Client: A helical arginine stands out at this site, with both antibody chains reaching it. The target is toxin HicA from the Microgenomates group, and the binder is an Fv, numbered sequentially along each chain.

Target: MSKLPFLKSREVLSLLFACGFEKVCTTGSHIRLRKGKHLVTVAFHSKGSIPVGTLKSIIRQSGLTQEEFFKRKP

Starting design: VH: QVQLVQSGAEVKKPGASVKVSCKAFGYTFTSYLIHWVRQAPGQGLEWVGWIYPNSGNTNYAQKFQGRVTMTRDTSISTAYMELSRLRSDDTAVYYCARNNFAELNLDIWGQGTMVTVSS VL: DIQMTQSPSSVSASVGDRVTIACRASESIIVGVNWYQQRPGKAPQLLIYAADNLQSGVPSRFSGSGSGTDFTLTINSLQPEDFATYYCQQLFSSRYTFGGGTKLEIK

Co-folded model of the target and the binder:
Amino acid sequence: MSKLPFLKSREVLSLLFACGFEKVCTTGSHIRLRKGKHLVTVAFHSKGSIPVGTLKSIIRQSGLTQEEFFKRKP
Amino acid sequence: QVQLVQSGAEVKKPGASVKVSCKAFGYTFTSYLIHWVRQAPGQGLEWVGWIYPNSGNTNYAQKFQGRVTMTRDTSISTAYMELSRLRSDDTAVYYCARNNFAELNLDIWGQGTMVTVSS
Amino acid sequence: DIQMTQSPSSVSASVGDRVTIACRASESIIVGVNWYQQRPGKAPQLLIYAADNLQSGVPSRFSGSGSGTDFTLTINSLQPEDFATYYCQQLFSSRYTFGGGTKLEIK
Repeated sequence: MSKLPFLKSREVLSLLFACGFEKVCTTGSHIRLRKGKHLVTVAFHSKGSIPVGTLKSIIRQSGLTQEEFFKRKP
Repeated sequence: QVQLVQSGAEVKKPGASVKVSCKAFGYTFTSYLIHWVRQAPGQGLEWVGWIYPNSGNTNYAQKFQGRVTMTRDTSISTAYMELSRLRSDDTAVYYCARNNFAELNLDIWGQGTMVTVSS
Repeated sequence: DIQMTQSPSSVSASVGDRVTIACRASESIIVGVNWYQQRPGKAPQLLIYAADNLQSGVPSRFSGSGSGTDFTLTINSLQPEDFATYYCQQLFSSRYTFGGGTKLEIK
């Protein structure tokens, strides 16, 4: 039984920073991050977990596998 | 119980290098970023950079790019900061601090290492 | 890089007073800022995180507020041990910055 953990927006941002992403800009609650050609958008929520489907989309946009993302590969 | 313990004070001449160590106790060293922050006498806090011990990935403040190198040895839970081509305005207390990933803060700080650069 | 401006640079107050310290960021910090207390000769200690969350073990006389670019730290009923320098800090970018600090002196 494989499933993604429930993460806060802050935890997702922290993982992306550790993977080498940098913040490019913010529009409303949406934060855009970039690493090379890869662009990721995170809708920030101060409380609660992001939906698992949203986390899957973020990982896909990052160009990382789930393993790479959670191991915080640069 | 959770703590960061730094190496002792250093006195250096201009042009030399210094390497400061920061040993972690009581938590999983590879799970948290380590930040380095310095404070010149009578001055405020200045961020130098961070290292992620698990991957070795680093990010340096622009001011220090090209002069600072952050490394770690995961077998002894120790982070290092090396600053080269020292000048008198590098005289400062250098702190290491643990980044609490979940809350985006620096929750545990080392005791600081005084580095004095004088001719 | 995001610039953090603190005001005032110093304040002199009496035990029992209310003190408010301001921090302004050069761009919106939607994740909020952190506040640190540094007593003379000591390492900084985390006081408040994400604008308004009190760190465990911090007395309830400390509170934080603000959003966007403007944040405040308030100390209600100042105590002698509150003599320290206070720093705000952003962790919203991969490059972290501190405010210039506010030195609190007890009359």

Consultant: That is target Arg10. The structures here are modeled, so read every effect on binding as a prediction, not a measurement.

Client: Round one is heavy-chain Leu104Phe. The leucine rests against target Arg10 and Ser14.

Consultant: Predicted affinity is lower, and no reliable pose emerges. A rigid ring may fit poorly against this helix.

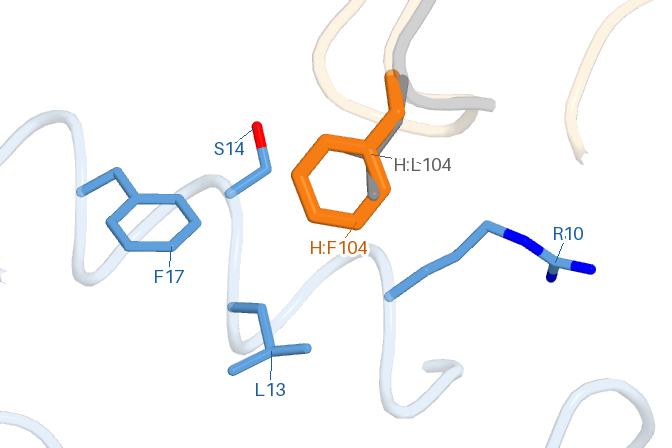
Heavy-chain Leu104Phe near target Arg10 and Ser14, with the old side chain gray, the new one orange and target residues blue. Dashes in these pictures mark polar contacts in a single prediction; only those that persist from model to model count as bonds in the text.

Client: What about heavy-chain Phe101Glu with Leu104Asp? Phe101 touches target Ser14, Ala18 and Arg72, and its backbone hydrogen-bonds to Ser14.

Consultant: The pair underperforms in silico, leaving the pose uncertain. Burying carboxylates is probably costly, though neither mutation can be blamed alone.

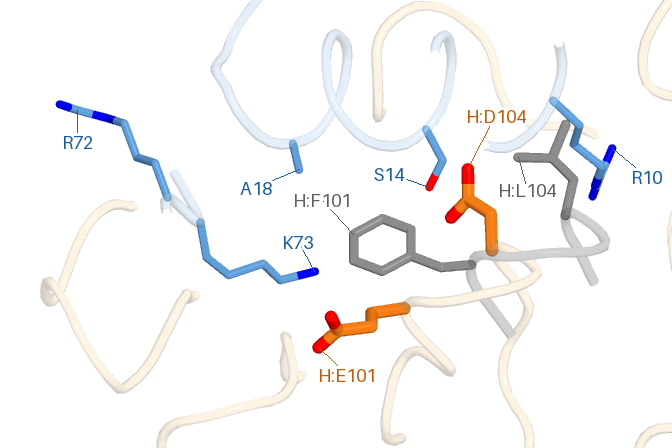
Heavy-chain Phe101Glu and Leu104Asp near target Arg10, Ser14 and Arg72.

Client: Round three is heavy-chain Asn54Tyr. The asparagine hydrogen-bonds to the backbone of target Lys71.

Consultant: Predicted affinity is higher, and the mutation enters the working design. Tyrosine trades that bond for packing against Lys71, where its broad ring probably suits the lysine's hydrocarbon stem.

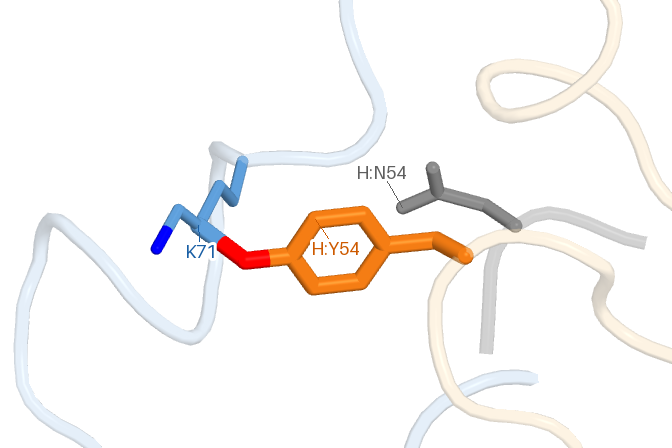
Heavy-chain Asn54Tyr beside target Lys71.

Client: And light-chain Leu91Ile, where leucine grazes target Phe17?

Consultant: The predicted effect is negative, so leucine stays. Isoleucine also grazes Phe17, and heavy-chain Asn59 gains a hydrogen bond to target Glu22. These contacts don't explain the loss.

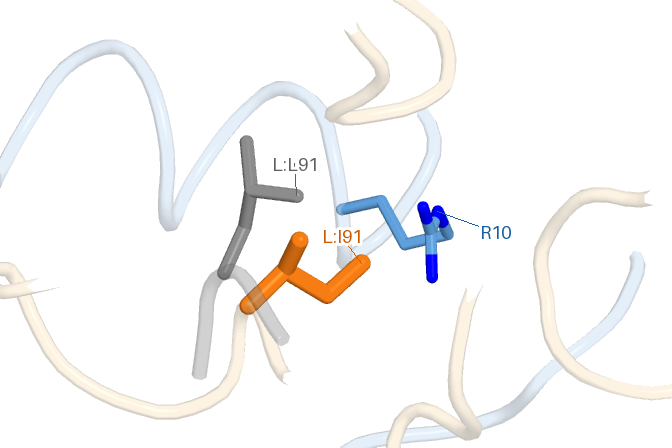
Light-chain Leu91Ile with target Arg10.

Client: Round five is heavy-chain Leu104Met, again replacing the leucine on target Arg10 and Ser14.

Consultant: It is predicted to be helpful and is kept. Methionine retains the Arg10 contact, while heavy-chain Phe101 reaches target Leu15 and heavy-chain Asn59 bonds to target Glu22. A flexible, unbranched side chain may settle here better than leucine or phenylalanine.

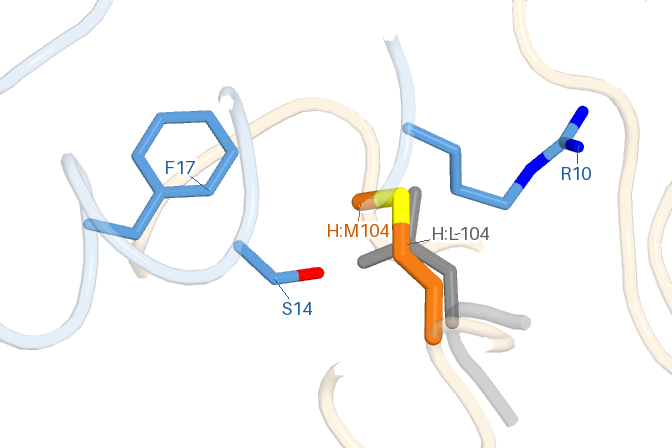
Heavy-chain Leu104Met near target Arg10, Ser14 and Phe17.

Client: Next come heavy-chain Tyr52Glu and Phe101Asp with light-chain Ile30Phe. On the target, the tyrosine touches Ala18; the phenylalanine Ser14, Leu15, Ala18 and Arg72; and the isoleucine Ser29, Ile31 and Phe44.

Consultant: Predicted affinity is far lower, with no dependable pose. Swapping rings for acids may strip away packing, and the added ring may crowd its patch, but the effects can't be separated.

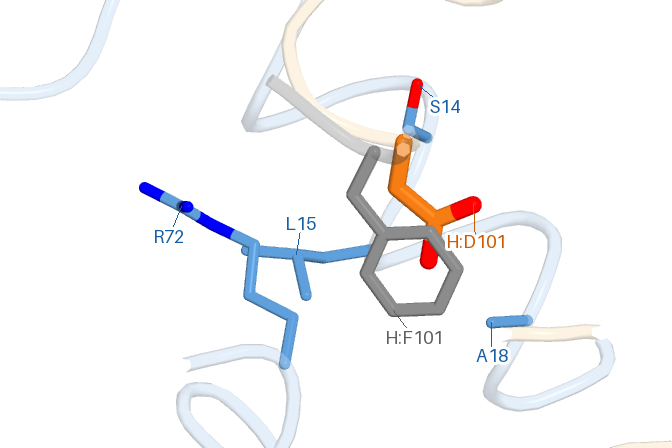
Heavy-chain Phe101Asp laid onto the earlier design's pose, with target Ser14, Leu15, Ala18 and Arg72.

Client: What does heavy-chain Tyr54Asn do, reverting the residue that lies against target Lys71?

Consultant: It underperforms in silico, so tyrosine remains. Asparagine touches Lys71 and recovers the backbone bond, and light-chain Ile30 picks up target Thr26. The ring's larger surface seems to be worth more.

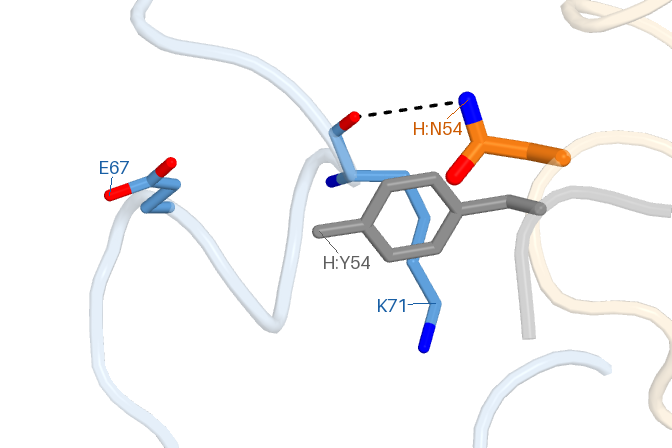
Heavy-chain Tyr54Asn near target Glu67 and Lys71.

Client: Round eight pairs heavy-chain Phe101Met with Ala102Glu. The ring covers target Ser14, Leu15, Ala18 and Arg72, and the alanine meets target Glu11.

Consultant: The predicted effect is positive, and both carry forward. Methionine keeps the backbone bond and packs against Ser14 and Leu15. The glutamate touches Glu11 despite their like charges, so methionine's flexibility is the likelier help, though this round can't establish that.

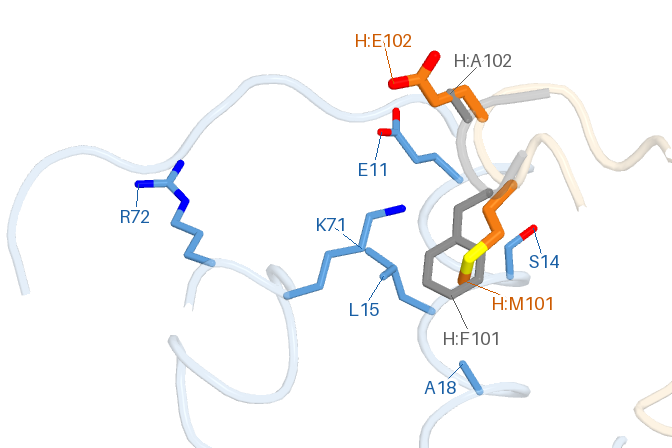
Heavy-chain Phe101Met and Ala102Glu near target Glu11, Ser14 and Leu15.

Client: How about heavy-chain Tyr52Phe and Asn59Lys with light-chain Val31Trp? The tyrosine touches target Ala18, and the asparagine bonds to target Glu22. The valine touches target Phe44, its backbone bonding to target Arg10.

Consultant: Together they are predicted to be harmful and are dropped. On the target, phenylalanine adds Arg72, lysine forms a salt bridge with Glu22, and tryptophan adds Leu13 and Ile31. However, light-chain Glu27 loses its salt bridge to target Lys23, and light-chain Phe92 leaves target Ile31. The added bulk may displace neighbors.

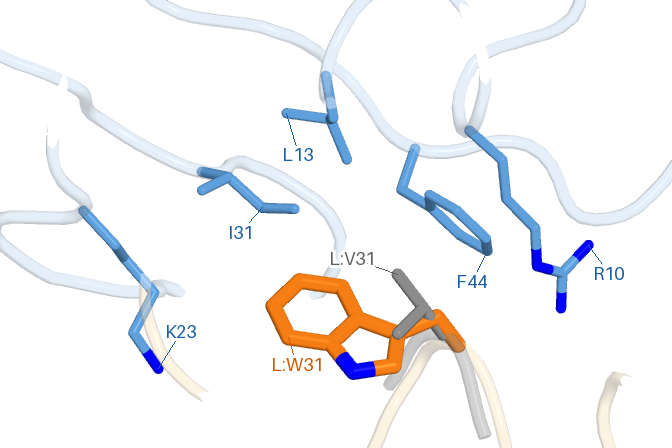
Light-chain Val31Trp near target Arg10, Leu13, Ile31 and Phe44.

Client: Round ten combines heavy-chain Tyr54Asn, Met101Lys and Glu103Gly. On the target, the tyrosine touches Lys71, the methionine holds Ser14 and Leu15, and the glutamate pairs with Lys8.

Consultant: The predicted effect is strongly negative. Asparagine still meets Lys71, but lysine and glycine only skim the target. Losing the ring, the Ser14 bond and the salt bridge probably adds up.

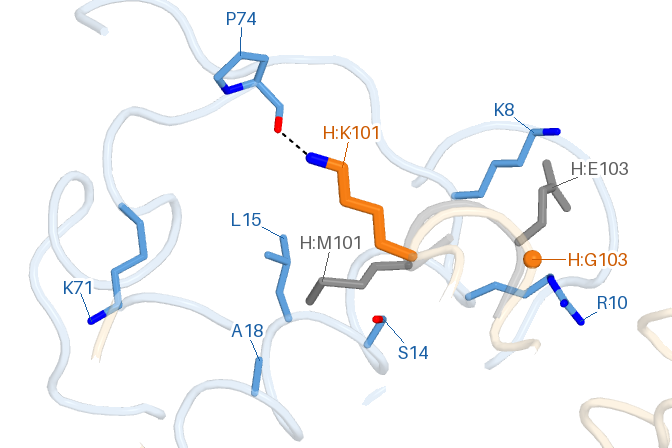
Heavy-chain Met101Lys and Glu103Gly near target Lys8, Arg10 and Ser14.

Client: And light-chain Phe92Leu? That ring lies against target Lys23 and Ile31.

Consultant: It is predicted to be harmless, but isn't adopted. Leucine keeps both contacts, suggesting the ring is dispensable, and heavy-chain Met104 reaches target Leu13.

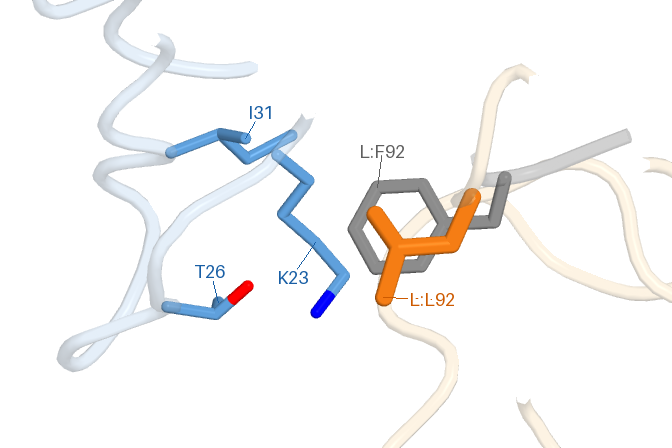
Light-chain Phe92Leu near target Lys23, Thr26 and Ile31.

Client: Suppose light-chain Phe92Leu comes with heavy-chain Ser31Gln, whose serine has no steady partner on the target?

Consultant: Predicted affinity is about the same, and the working design stands. Leucine behaves as before, while glutamine brushes target Lys71 and Arg72, probably too lightly to matter.

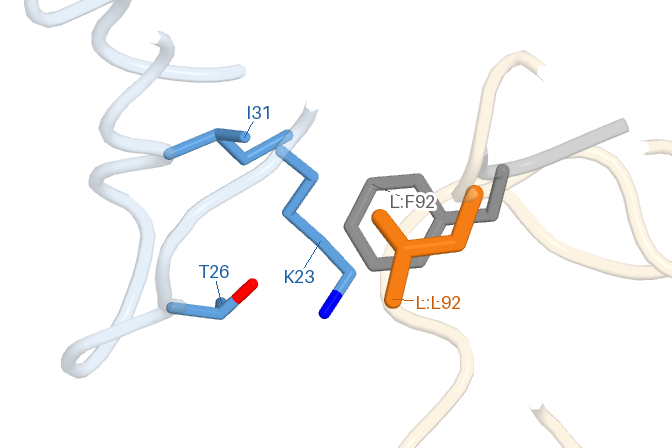
Light-chain Phe92Leu with target Lys23, Thr26 and Ile31.

Client: Round thirteen is heavy-chain Glu102Ala, removing the acid beside target Glu11.

Consultant: The predicted effect is neutral, and glutamate stays. Alanine only grazes target Arg10 and Glu11. This points to heavy-chain Phe101Met as the source of round eight's gain.

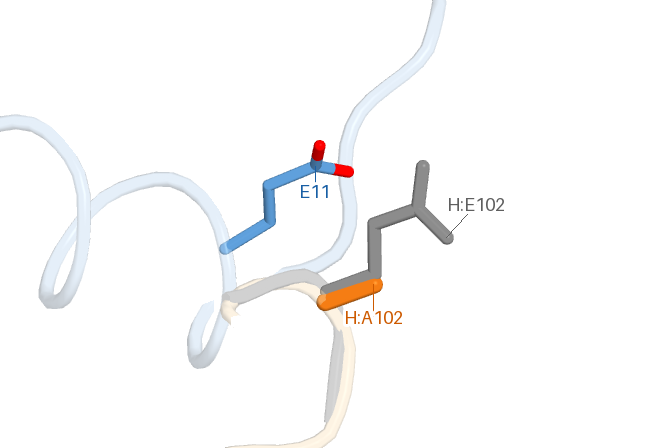
Heavy-chain Glu102Ala beside target Glu11.

Client: What of heavy-chain Asn57Leu with light-chain Phe92Leu and Arg95Pro? The asparagine bonds to the backbone of target Ala18, the phenylalanine touches target Lys23 and Ile31, and the arginine makes no steady target contact.

Consultant: This combination outperforms in silico and becomes the working design. Heavy-chain Leu57 meets target Cys19, light-chain Leu92 keeps Lys23, and the proline finds no steady partner. Heavy-chain Met104 gains target Leu13, though heavy-chain Met101 loses target Leu15 and light-chain Ser94 loses target Phe17 and Glu22. Since Phe92Leu alone is neutral, nonpolar packing at Cys19 or a stiffer light-chain loop may be responsible.

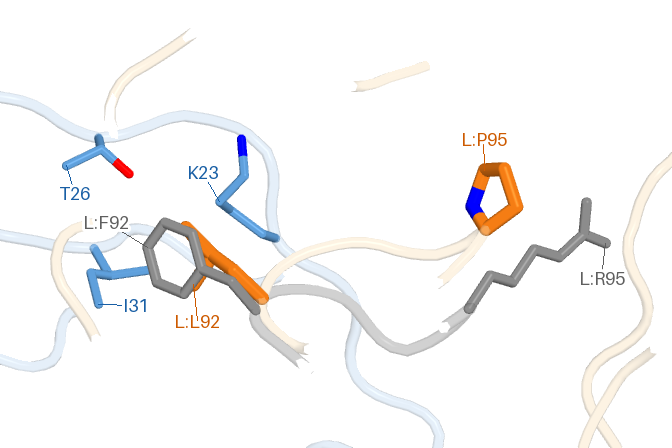
Light-chain Phe92Leu and Arg95Pro with target Lys23, Thr26 and Ile31.

Client: And heavy-chain Glu102Ala on this background, with the glutamate still against target Glu11?

Consultant: Predicted affinity is essentially unchanged, so glutamate remains. Alanine skims target Arg10 and Glu11, and heavy-chain Met101 regains target Leu15. Glutamate's packing and repulsion may roughly cancel.

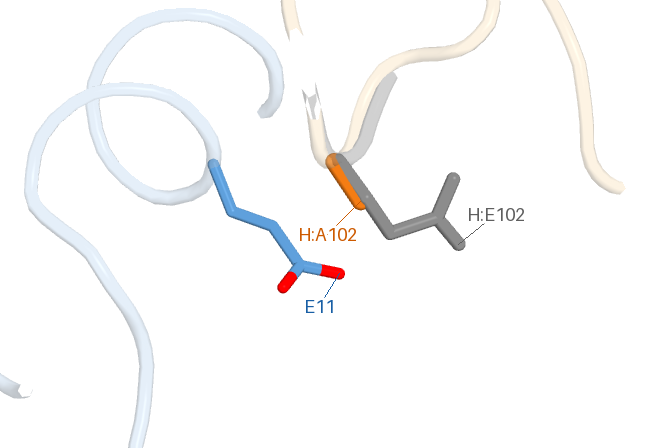
Heavy-chain Glu102Ala next to target Glu11.

Client: Which design is best overall?

Consultant: Round fourteen's, with a confidently modeled interface and far higher predicted affinity than the start. It carries heavy-chain Asn54Tyr, Asn57Leu, Phe101Met, Ala102Glu and Leu104Met, plus light-chain Phe92Leu and Arg95Pro.

Final design: VH: QVQLVQSGAEVKKPGASVKVSCKAFGYTFTSYLIHWVRQAPGQGLEWVGWIYPYSGLTNYAQKFQGRVTMTRDTSISTAYMELSRLRSDDTAVYYCARNNMEEMNLDIWGQGTMVTVSS VL: DIQMTQSPSSVSASVGDRVTIACRASESIIVGVNWYQQRPGKAPQLLIYAADNLQSGVPSRFSGSGSGTDFTLTINSLQPEDFATYYCQQLLSSPYTFGGGTKLEIK

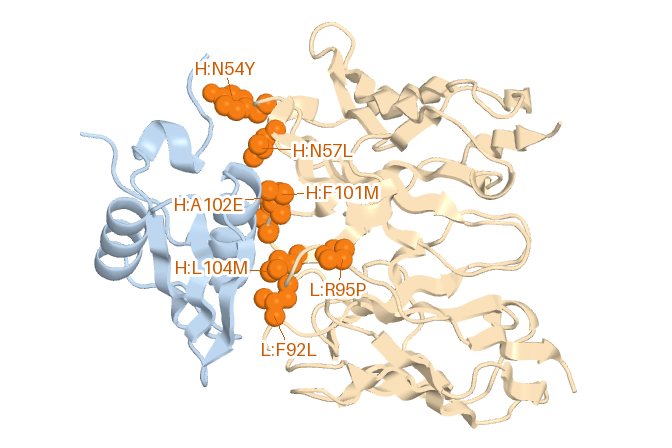
The final complex, with the target pale blue, the binder pale orange and side chains that differ from the start as orange spheres.

Client: So what does this target want from a binder?

Consultant: The predictions favor flexible, nonpolar methionines at heavy-chain 101 and 104, along the target helix bearing Arg10, Leu13 and Ser14, and tyrosine at heavy-chain 54 against target Lys71 and Lys73. Heavy-chain Leu57 and light-chain Pro95 are supported only in combination.

The favored design also keeps heavy-chain Trp50 and Tyr52 around target Ala18, and compact light-chain Ile30 and Val31 against target Phe44. Its acids pair with lysines: heavy-chain Glu103 with target Lys8, and light-chain Glu27 with target Lys23. Heavy-chain 102 accepts alanine or glutamate, and light-chain 92 leucine or phenylalanine.

The predictions disfavor phenylalanine at heavy-chain 104 and isoleucine at light-chain 91. Combined mutations also argue, less directly, against charges at heavy-chain 52, 101 or 104, and against gaining contacts at the expense of an existing salt bridge.